# Fitting a minibinder to an IS200-like transposase domain

The surface this binder covers is mostly helical, with a hydrophobic middle bordered by charged side chains and loops. It belongs to a transposase IS200-like domain-containing protein, and the binder is a three-helix design of 67 residues. All structures and effects described here are a model's predictions, plausible but unverified by experiment.

Target sequence: MDNIFKPGYLIRDQQAIYYMTFTIVGWIDIFSRRVYKDMLIASLKFCQEKKGLNLHAYVMMSNHVHLIASVKPGHSLSVFVRDFKKFTARSILDYIENETESRKEWMLHQFKYYASRHTRNEDYQIWVQDNHFVELFGPDFTQQKIDYIHDNPVRAGYVYDAADYVYSSASNYEEKESIIDVDCLWF

Starting binder: DEDDAFDDSLFDIDDPNSPLFKELVRIYAKAFRKALRKLSKVSSPRERNEILDEFAEDFIEGLKKLR

Folding the sequences together gives this model.
């Protein structure tokens, strides 16, 4: 494929609402263990408090995460993305290296392999480098994306009802008890 | 009315092996291990939400001590 501009990889408006996908290298199912999803929730809560994050919707699957988010005035969505990826990657690696993880040797080997495939000076790569970003316009398109990500666990066979999946905003949108507060978008 | 004392530049560190970045990760790990112990004892989404809010507070407090 030629080196052509790929729509959806650039954040053109730092204040707009974006649909974002973050994928683990090699499609490694790191999030099959709840502890890693809890780490991401913890990091998102920090970002809500100190990095200006407005989290509108999310889902955490076994090897990827979808977010619908924006940032408060005075903040940059690109800076949030960079910091979130950098910090969560290092925190996950620290956990793998220092805590009980049966997949440790295999996962670290894979993360080192993927790091060696590009020019960045990193020992390990956890997140796929190029992320899919889509600016959300208008209520119909935004609602469609919200519905799409909430249905992910149903399509994957994890739950019969989207709001039963703990690690998504589906429960927030049904106004049920949830593990993280979300700035729900209502149309 | 934001906390002007919070130094967001702590996350601009480019070298993941720097002593400062390693200290950030250590502070996170400490706060998160405390949260994990509490999370193992509860099942409700509301209680888990509260525990992870406590994580965020603990992490923020740890970061202030880097100054």
């Amino acid at each position: 494929m030629d080196n052509i501009f790929k729509p959806g990889y650039l954040i053109r408006d730092q204040q707009a609402i974006y649909y974002m996908t973050f994928t683990i290298v090699g499609w490694i199912d790191i999030f099959s263990r709840r502890v890693y999803k809890d780490m991401l929730i913890a990091s998102l809560k920090f970002c809500q408090e100190k990095k200006g994050l407005n989290l509108h919707a999310y889902v955490m699957m076994s090897n990827h995460v979808h977010l619908i988010a924006s940032v408060k005035p005075g903040h940059s969505l690109s800076v949030f993305v960079r910091d979130f990826k950098k910090f969560t990657a290092r925190s996950i690696l620290d956990y793998i290296e220092n805590e009980t993880e049966s997949r440790k040797e295999w996962m670290l080997h894979q993360f080192k392999y993927y790091a060696s495939r590009h020019t960045r000076n990193e020992d390990y790569q956890i997140w796929v480098q190029d992320n899919h970003f889509v600016e959300l316009f208008g209520p119909d398109f935004t609602q469609q994306k919200i519905d799409y990500i909430h249905d992910n666990p149903v399509r994957a066979g994890y739950v019969y009802d989207a709001a039963d999946y703990v690690y998504s905003s589906a429960s927030n949108y049904e106004e049920k008890e949830s593990i993280i507060d979300v700035d729900c978008l209502w149309f | 009315d934001e906390d002007d004392a919070f130094d967001d530049s702590l996350f601009d560190i480019d070298d993941p092996n720097s002593p400062l970045f390693k200290e950030l990760v250590r502070i996170y790990a400490k706060a998160f291990r405390k949260a994990l112990r509490k999370l193992s004892k509860v099942s409700s989404p509301r209680e888990r939400n509260e525990i992870l809010d406590e994580f965020a507070e603990d992490f923020i407090e740890g970061l202030k001590k880097l100054r």

Each step mutates the incumbent, meaning the best design so far, and is compared with it. Mutations carry forward only when the variant ranks higher.

## Helix 3 and the neighboring face of helix 2

For step 1, L52F, the predicted outcome is a gain of affinity. The binder's leucine rests against target I41, A42 and K45, and phenylalanine keeps these while reaching target D38. The larger ring probably fills this patch more fully, although binder R48 stops packing against target R34. L52F carries forward.

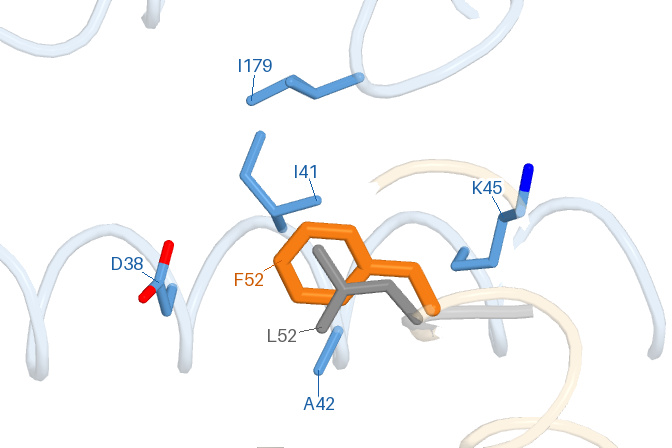
L52F beside target D38, I41, A42 and K45, with the old side chain gray, the new one orange and target residues blue. Each close-up shows one of several predicted models, with close polar atoms joined by dashes; the text follows the consensus of the predictions, so the two can differ.

Step 2 alters the binder by D53E, and its modelled grip stays as it was. Either acid forms a salt bridge with target K45, so the extra length seems to offer little. The incumbent keeps D53.

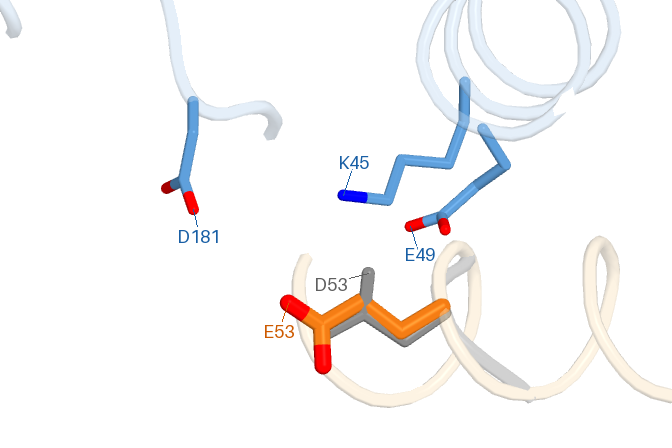
D53E with target K45, E49 and D181.

Following Y28F in step 3, the complex shows unchanged predicted binding. Removing the hydroxyl costs a hydrogen bond to the backbone of target M39, but the ring still lies against target M39, F87 and S91. That suggests the ring matters more than its hydroxyl.

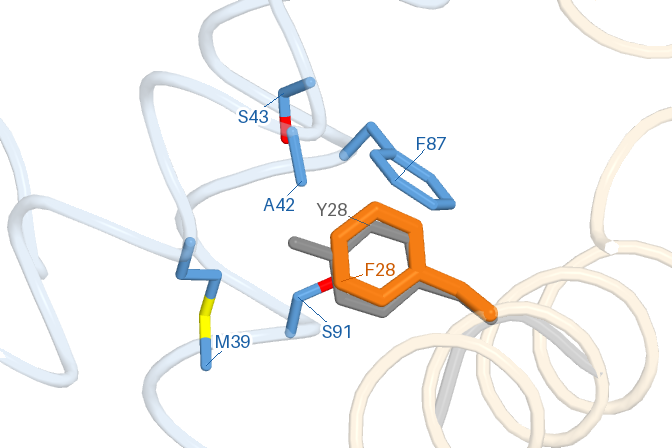
Y28F among target M39, F87 and S91.

In step 4, the R48K variant's computed affinity is on par with the incumbent's. Lysine gives up arginine's salt bridge to target D38 and hydrogen bond to target Y167, while staying against target I179. Such polar links may be worth little overall, since forming them means giving up interactions with water.

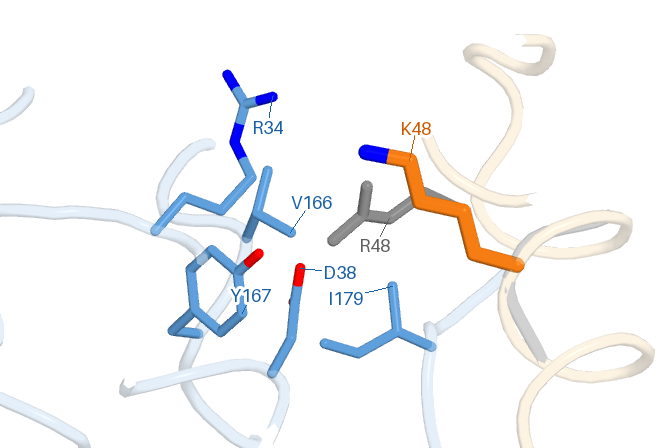
R48K near target R34, D38, Y167 and I179.

## Around target F46 and K50

Step 5 puts I60Y on the binder, and predicted binding is flat. Tyrosine meets target F46 and K50 just as isoleucine does, so the larger side chain finds no new partner.

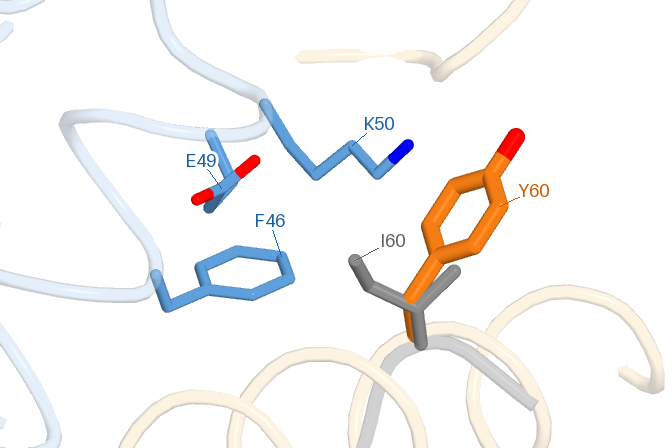
I60Y beside target F46, E49 and K50.

D7Y, in step 6, is predicted to make a better binder than the incumbent. The aspartate has no lasting contact with the target, whereas tyrosine settles against target F46 and K50, taking over from binder F6. Binder D4 also gains contact with target H75. A ring at position 7 plausibly suits both the target's phenyl ring and the hydrocarbon stem of its lysine. D7Y joins L52F.

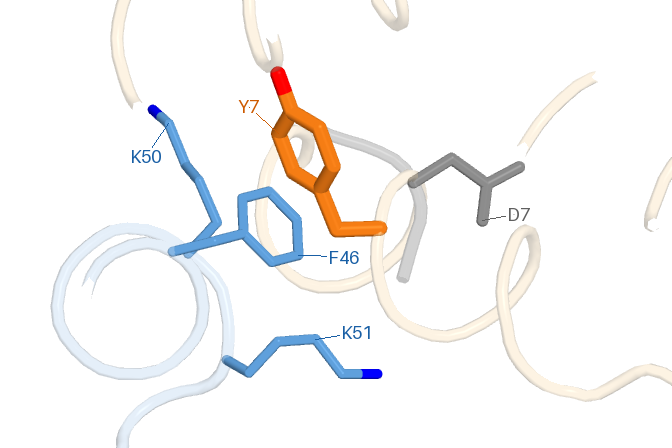
D7Y with target F46, K50 and K51.

## Helix 2 and the start of helix 3

For step 7, F32L, the prediction is a loss of affinity. The binder's phenylalanine spans target V35, D38, M39 and A42, of which leucine reaches only M39. Some helix 1 contacts also disappear. Hydrophobicity alone seems insufficient without the ring's breadth, and binder F32 stays.

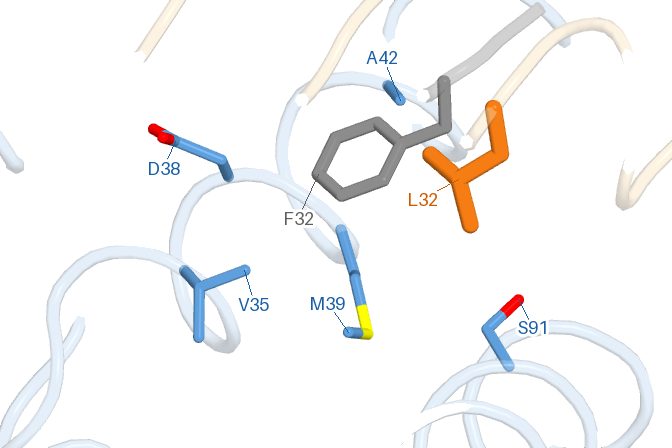
F32L against target V35, D38, M39 and A42.

Step 8 alters the binder by Y28F+K41S+R48I+N49K, leaving its expected grip the same. Binder positions 28 and 48 shed their polar links but keep their packing, and position 41 has no stable target contact either way. Binder K49 forms a salt bridge with target D181. The mutations could be individually neutral or could offset one another, and the set is not kept.

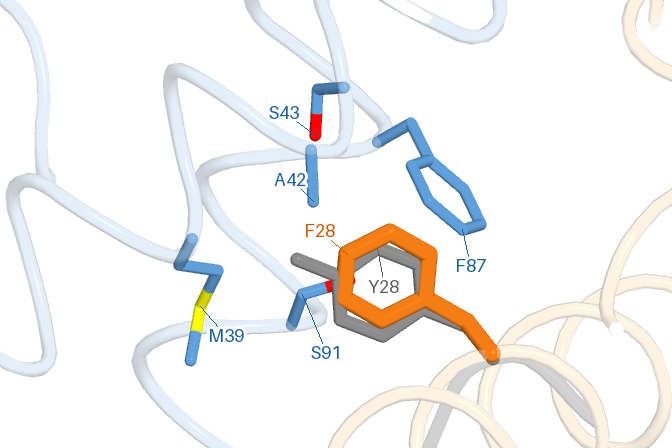
Y28F, from the combined variant, with target M39, A42, F87 and S91.

Following N49K alone in step 9, modelled binding is unchanged. Asparagine hydrogen-bonds to target D181 and the backbone of target S178. Lysine replaces those bonds with a salt bridge to the same aspartate and still touches target I179, apparently an even trade.

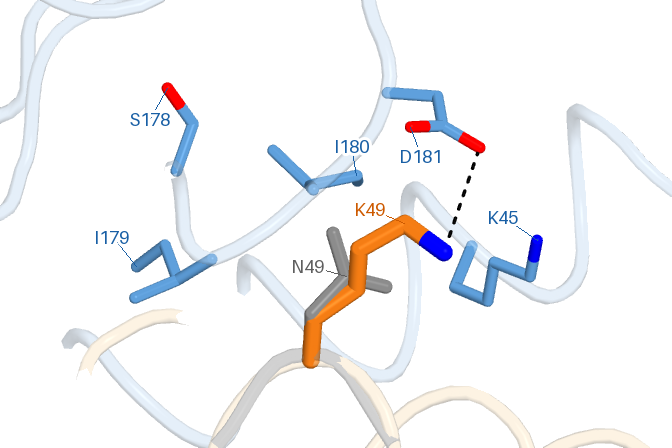
N49K beside target S178, I179 and D181.

## Around target R82 to F87

In step 10, the computed affinity of D4L+F11Y+L24F+F59I falls far below the incumbent's. Binder L4 stays against target H75, but the hydrophobic middle is rearranged: binder Y11 loses target F46, binder I59 loses target F87, and binder F24 now presses on both. The binder's D12 salt bridge to target R82 and I13 backbone hydrogen bond to target K86 also go. Disturbed aromatic packing is a reasonable explanation, though no single mutation can be blamed.

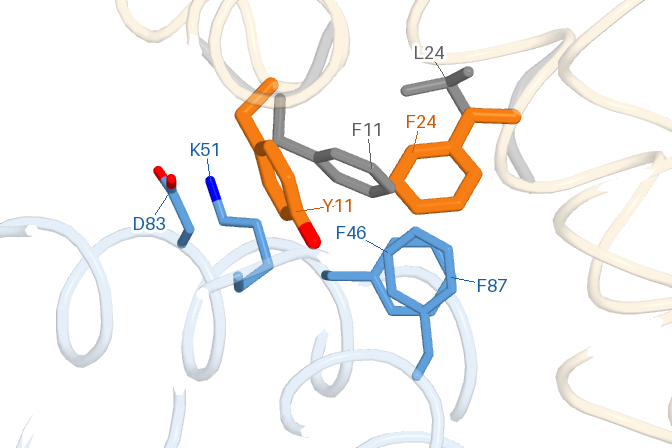
F11Y and L24F with target F46, K51, D83 and F87.

With D12S on the binder in step 11, predicted binding holds level. Aspartate's salt bridge to target R82 disappears, and serine only grazes target R82 and K86. This charge pair looks dispensable.

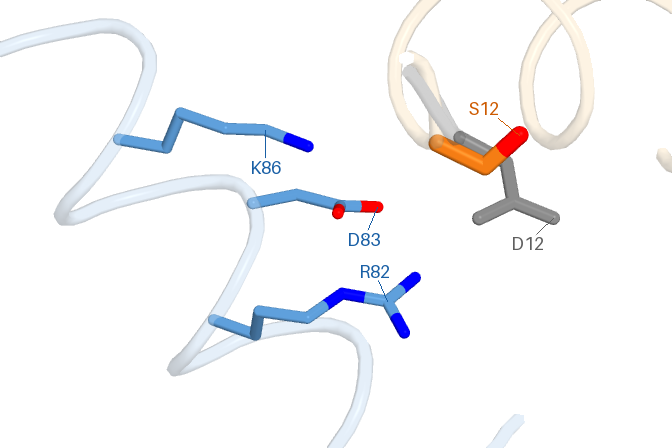
D12S near target R82, D83 and K86.

## The polar borders of helices 2 and 3

Step 12, D53W, is expected to bind about as well as the incumbent. Tryptophan cannot keep the salt bridge to target K45, but it still leans on that side chain. Together with D53E, this suggests a position tolerant of changes in both size and charge.

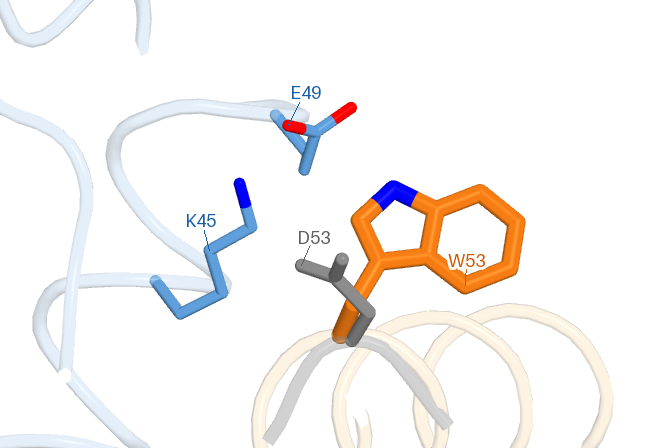
D53W beside target K45 and E49.

For step 13, R48I, the model predicts no change in affinity. Isoleucine loses the links to target D38 and Y167, but also removes a positive charge near target R34. Arginine, lysine and isoleucine all touch target I179, which may be all this position needs to do.

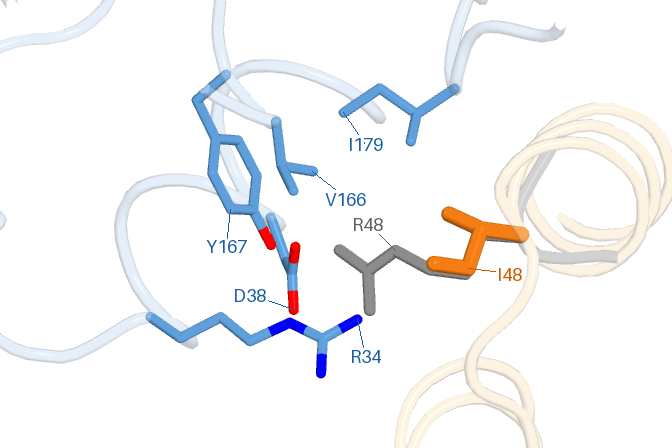
R48I with target R34, D38, Y167 and I179.

Step 14 alters the binder by D12S+F21Y+L36K+N49K, and its predicted grip tightens. Binder Y21 keeps the ring contacts with target K86, F87 and R90 and adds a hydrogen bond to the F87 backbone. Binder K36 retains leucine's contact with target V35 while reaching target Y95 and hydrogen-bonding to it. As before, binder S12 loses the bridge to target R82 and binder K49 gains one to target D181.

D12S and N49K are each neutral alone, which points toward F21Y, L36K or a combined effect without separating them. All four mutations carry forward.

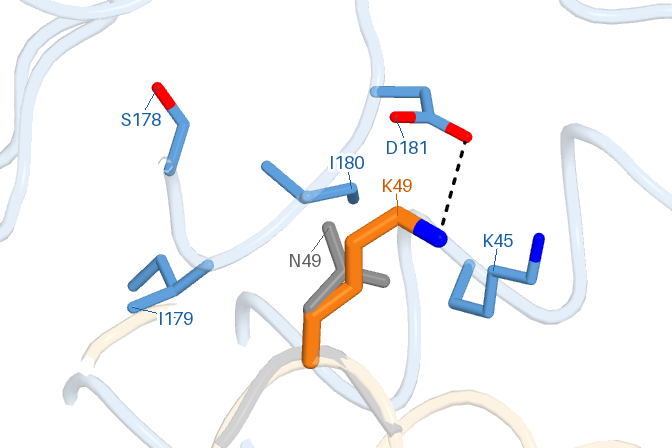
N49K, from the combined variant, with target S178, I179 and D181.

## The face formed by target F46 and F87

Following Y7D in step 15, the complex shows impaired binding in the model. The restored aspartate leaves target F46 and K50, and binder F6 moves back onto them. That substitute apparently falls short of the tyrosine, in agreement with step 6, so binder Y7 stays.

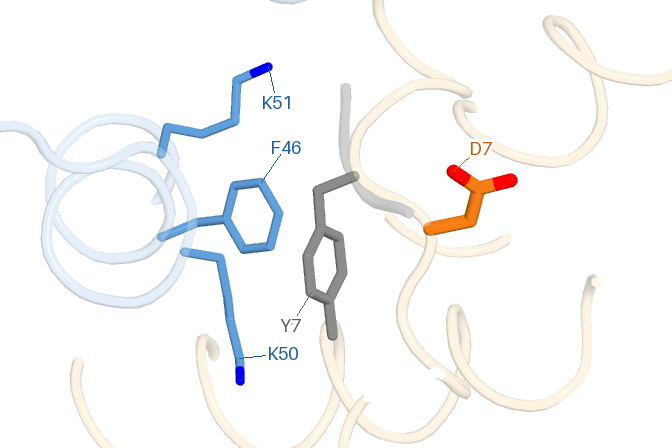
Y7D beside target F46, K50 and K51.

In step 16, Y28F has a computed affinity level with the incumbent's. The ring loses its hydrogen bond and packing with target M39, picks up target A42, and remains against target F87 and S91. The hydroxyl appears optional in this background too.

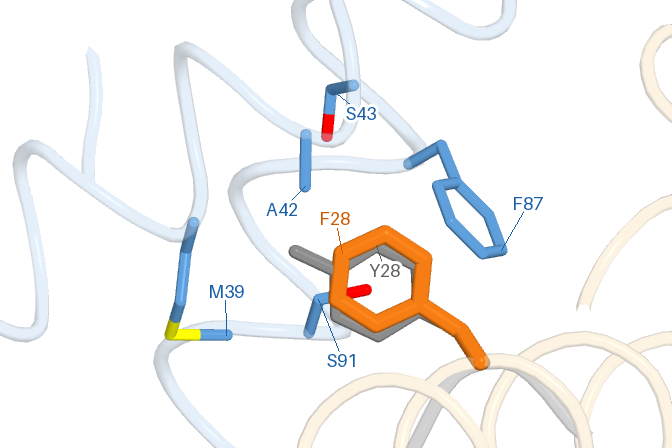
Y28F among target M39, A42, F87 and S91.

Step 17 puts F11V on the binder, and predicted binding drops sharply. Phenylalanine touches target F46, D83 and F87, tying two target helices together. Valine no longer reaches F46, and the backbone hydrogen bond from this position to target K86 is lost too. Binder Y11 in step 10 also lacks the F46 contact, so spanning both target rings may be what counts.

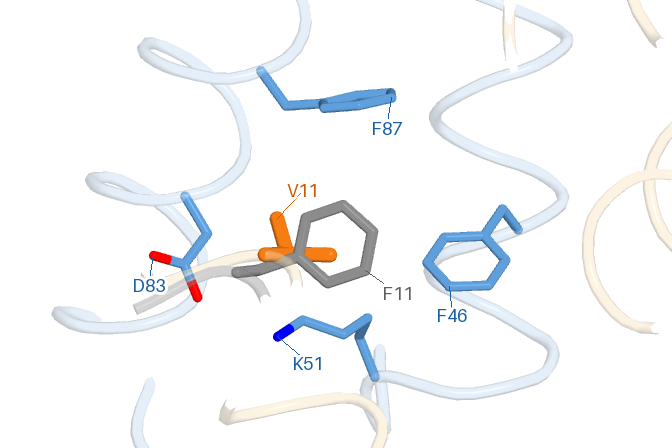
F11V with target F46, D83 and F87.

A56W, in step 18, is predicted to make a far poorer binder. Alanine only brushes target K45, F46 and E49, while tryptophan contacts all of them plus target K50. Elsewhere, binder D3 loses its salt bridge to target K50 and binder V25 comes away from target F87. The bulky ring may wedge into a tight space, gaining local contacts at the expense of the overall fit.

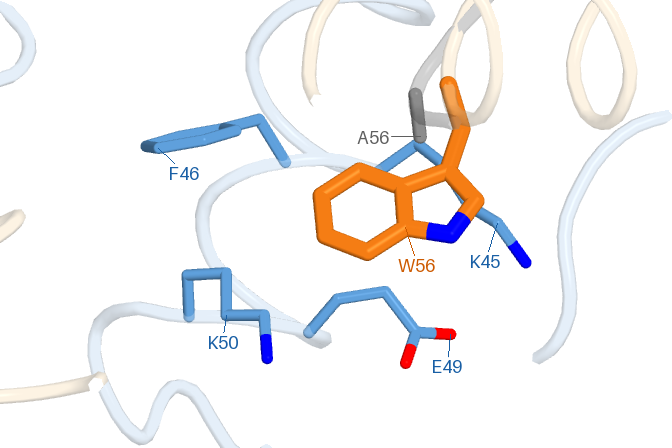
A56W against target K45, F46, E49 and K50.

## What this target wants

The best design is the step 14 variant, D7Y+D12S+F21Y+L36K+N49K+L52F relative to the start. It is predicted to bind far better than the starting design, and its interface is modelled with confidence.

Its sequence: DEDDAFYDSLFSIDDPNSPLYKELVRIYAKAFRKAKRKLSKVSSPRERKEIFDEFAEDFIEGLKKLR

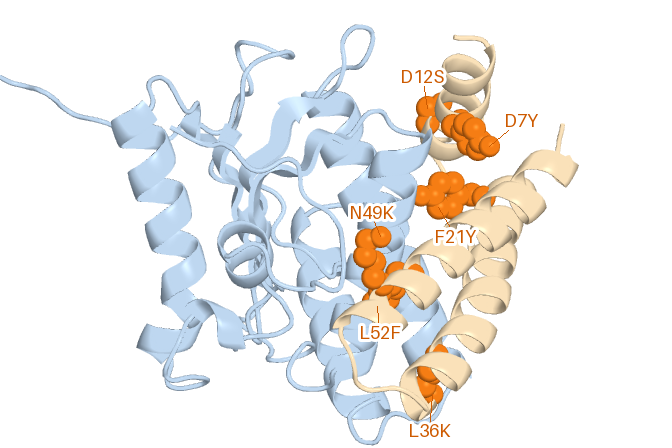
The whole final complex, with the target pale blue, the binder pale orange and side chains that differ from the start as orange spheres.

The predictions favor well-fitted aromatic side chains across the target's helices. These are binder Y7 against target F46 and K50, binder F11 across target F46 and F87, binder F32 over the target's V35 to A42 stretch, and binder F52 beside target I41 and A42. They also favor the set containing binder Y21 and K36, which add hydrogen bonds while preserving packing, although their separate contributions are unknown.

There is more freedom at binder positions 12, 48, 49 and 53, where making or breaking an individual salt bridge changes little. Binder position 28 accepts tyrosine or phenylalanine, and position 60 accepts isoleucine or tyrosine.

The model argues against smaller aliphatic residues at binder positions 11 and 32, aspartate at 7, and the combined repacking of step 10. Binder position 56 is best left small, as tryptophan there touches more of the target yet is predicted to bind much more weakly.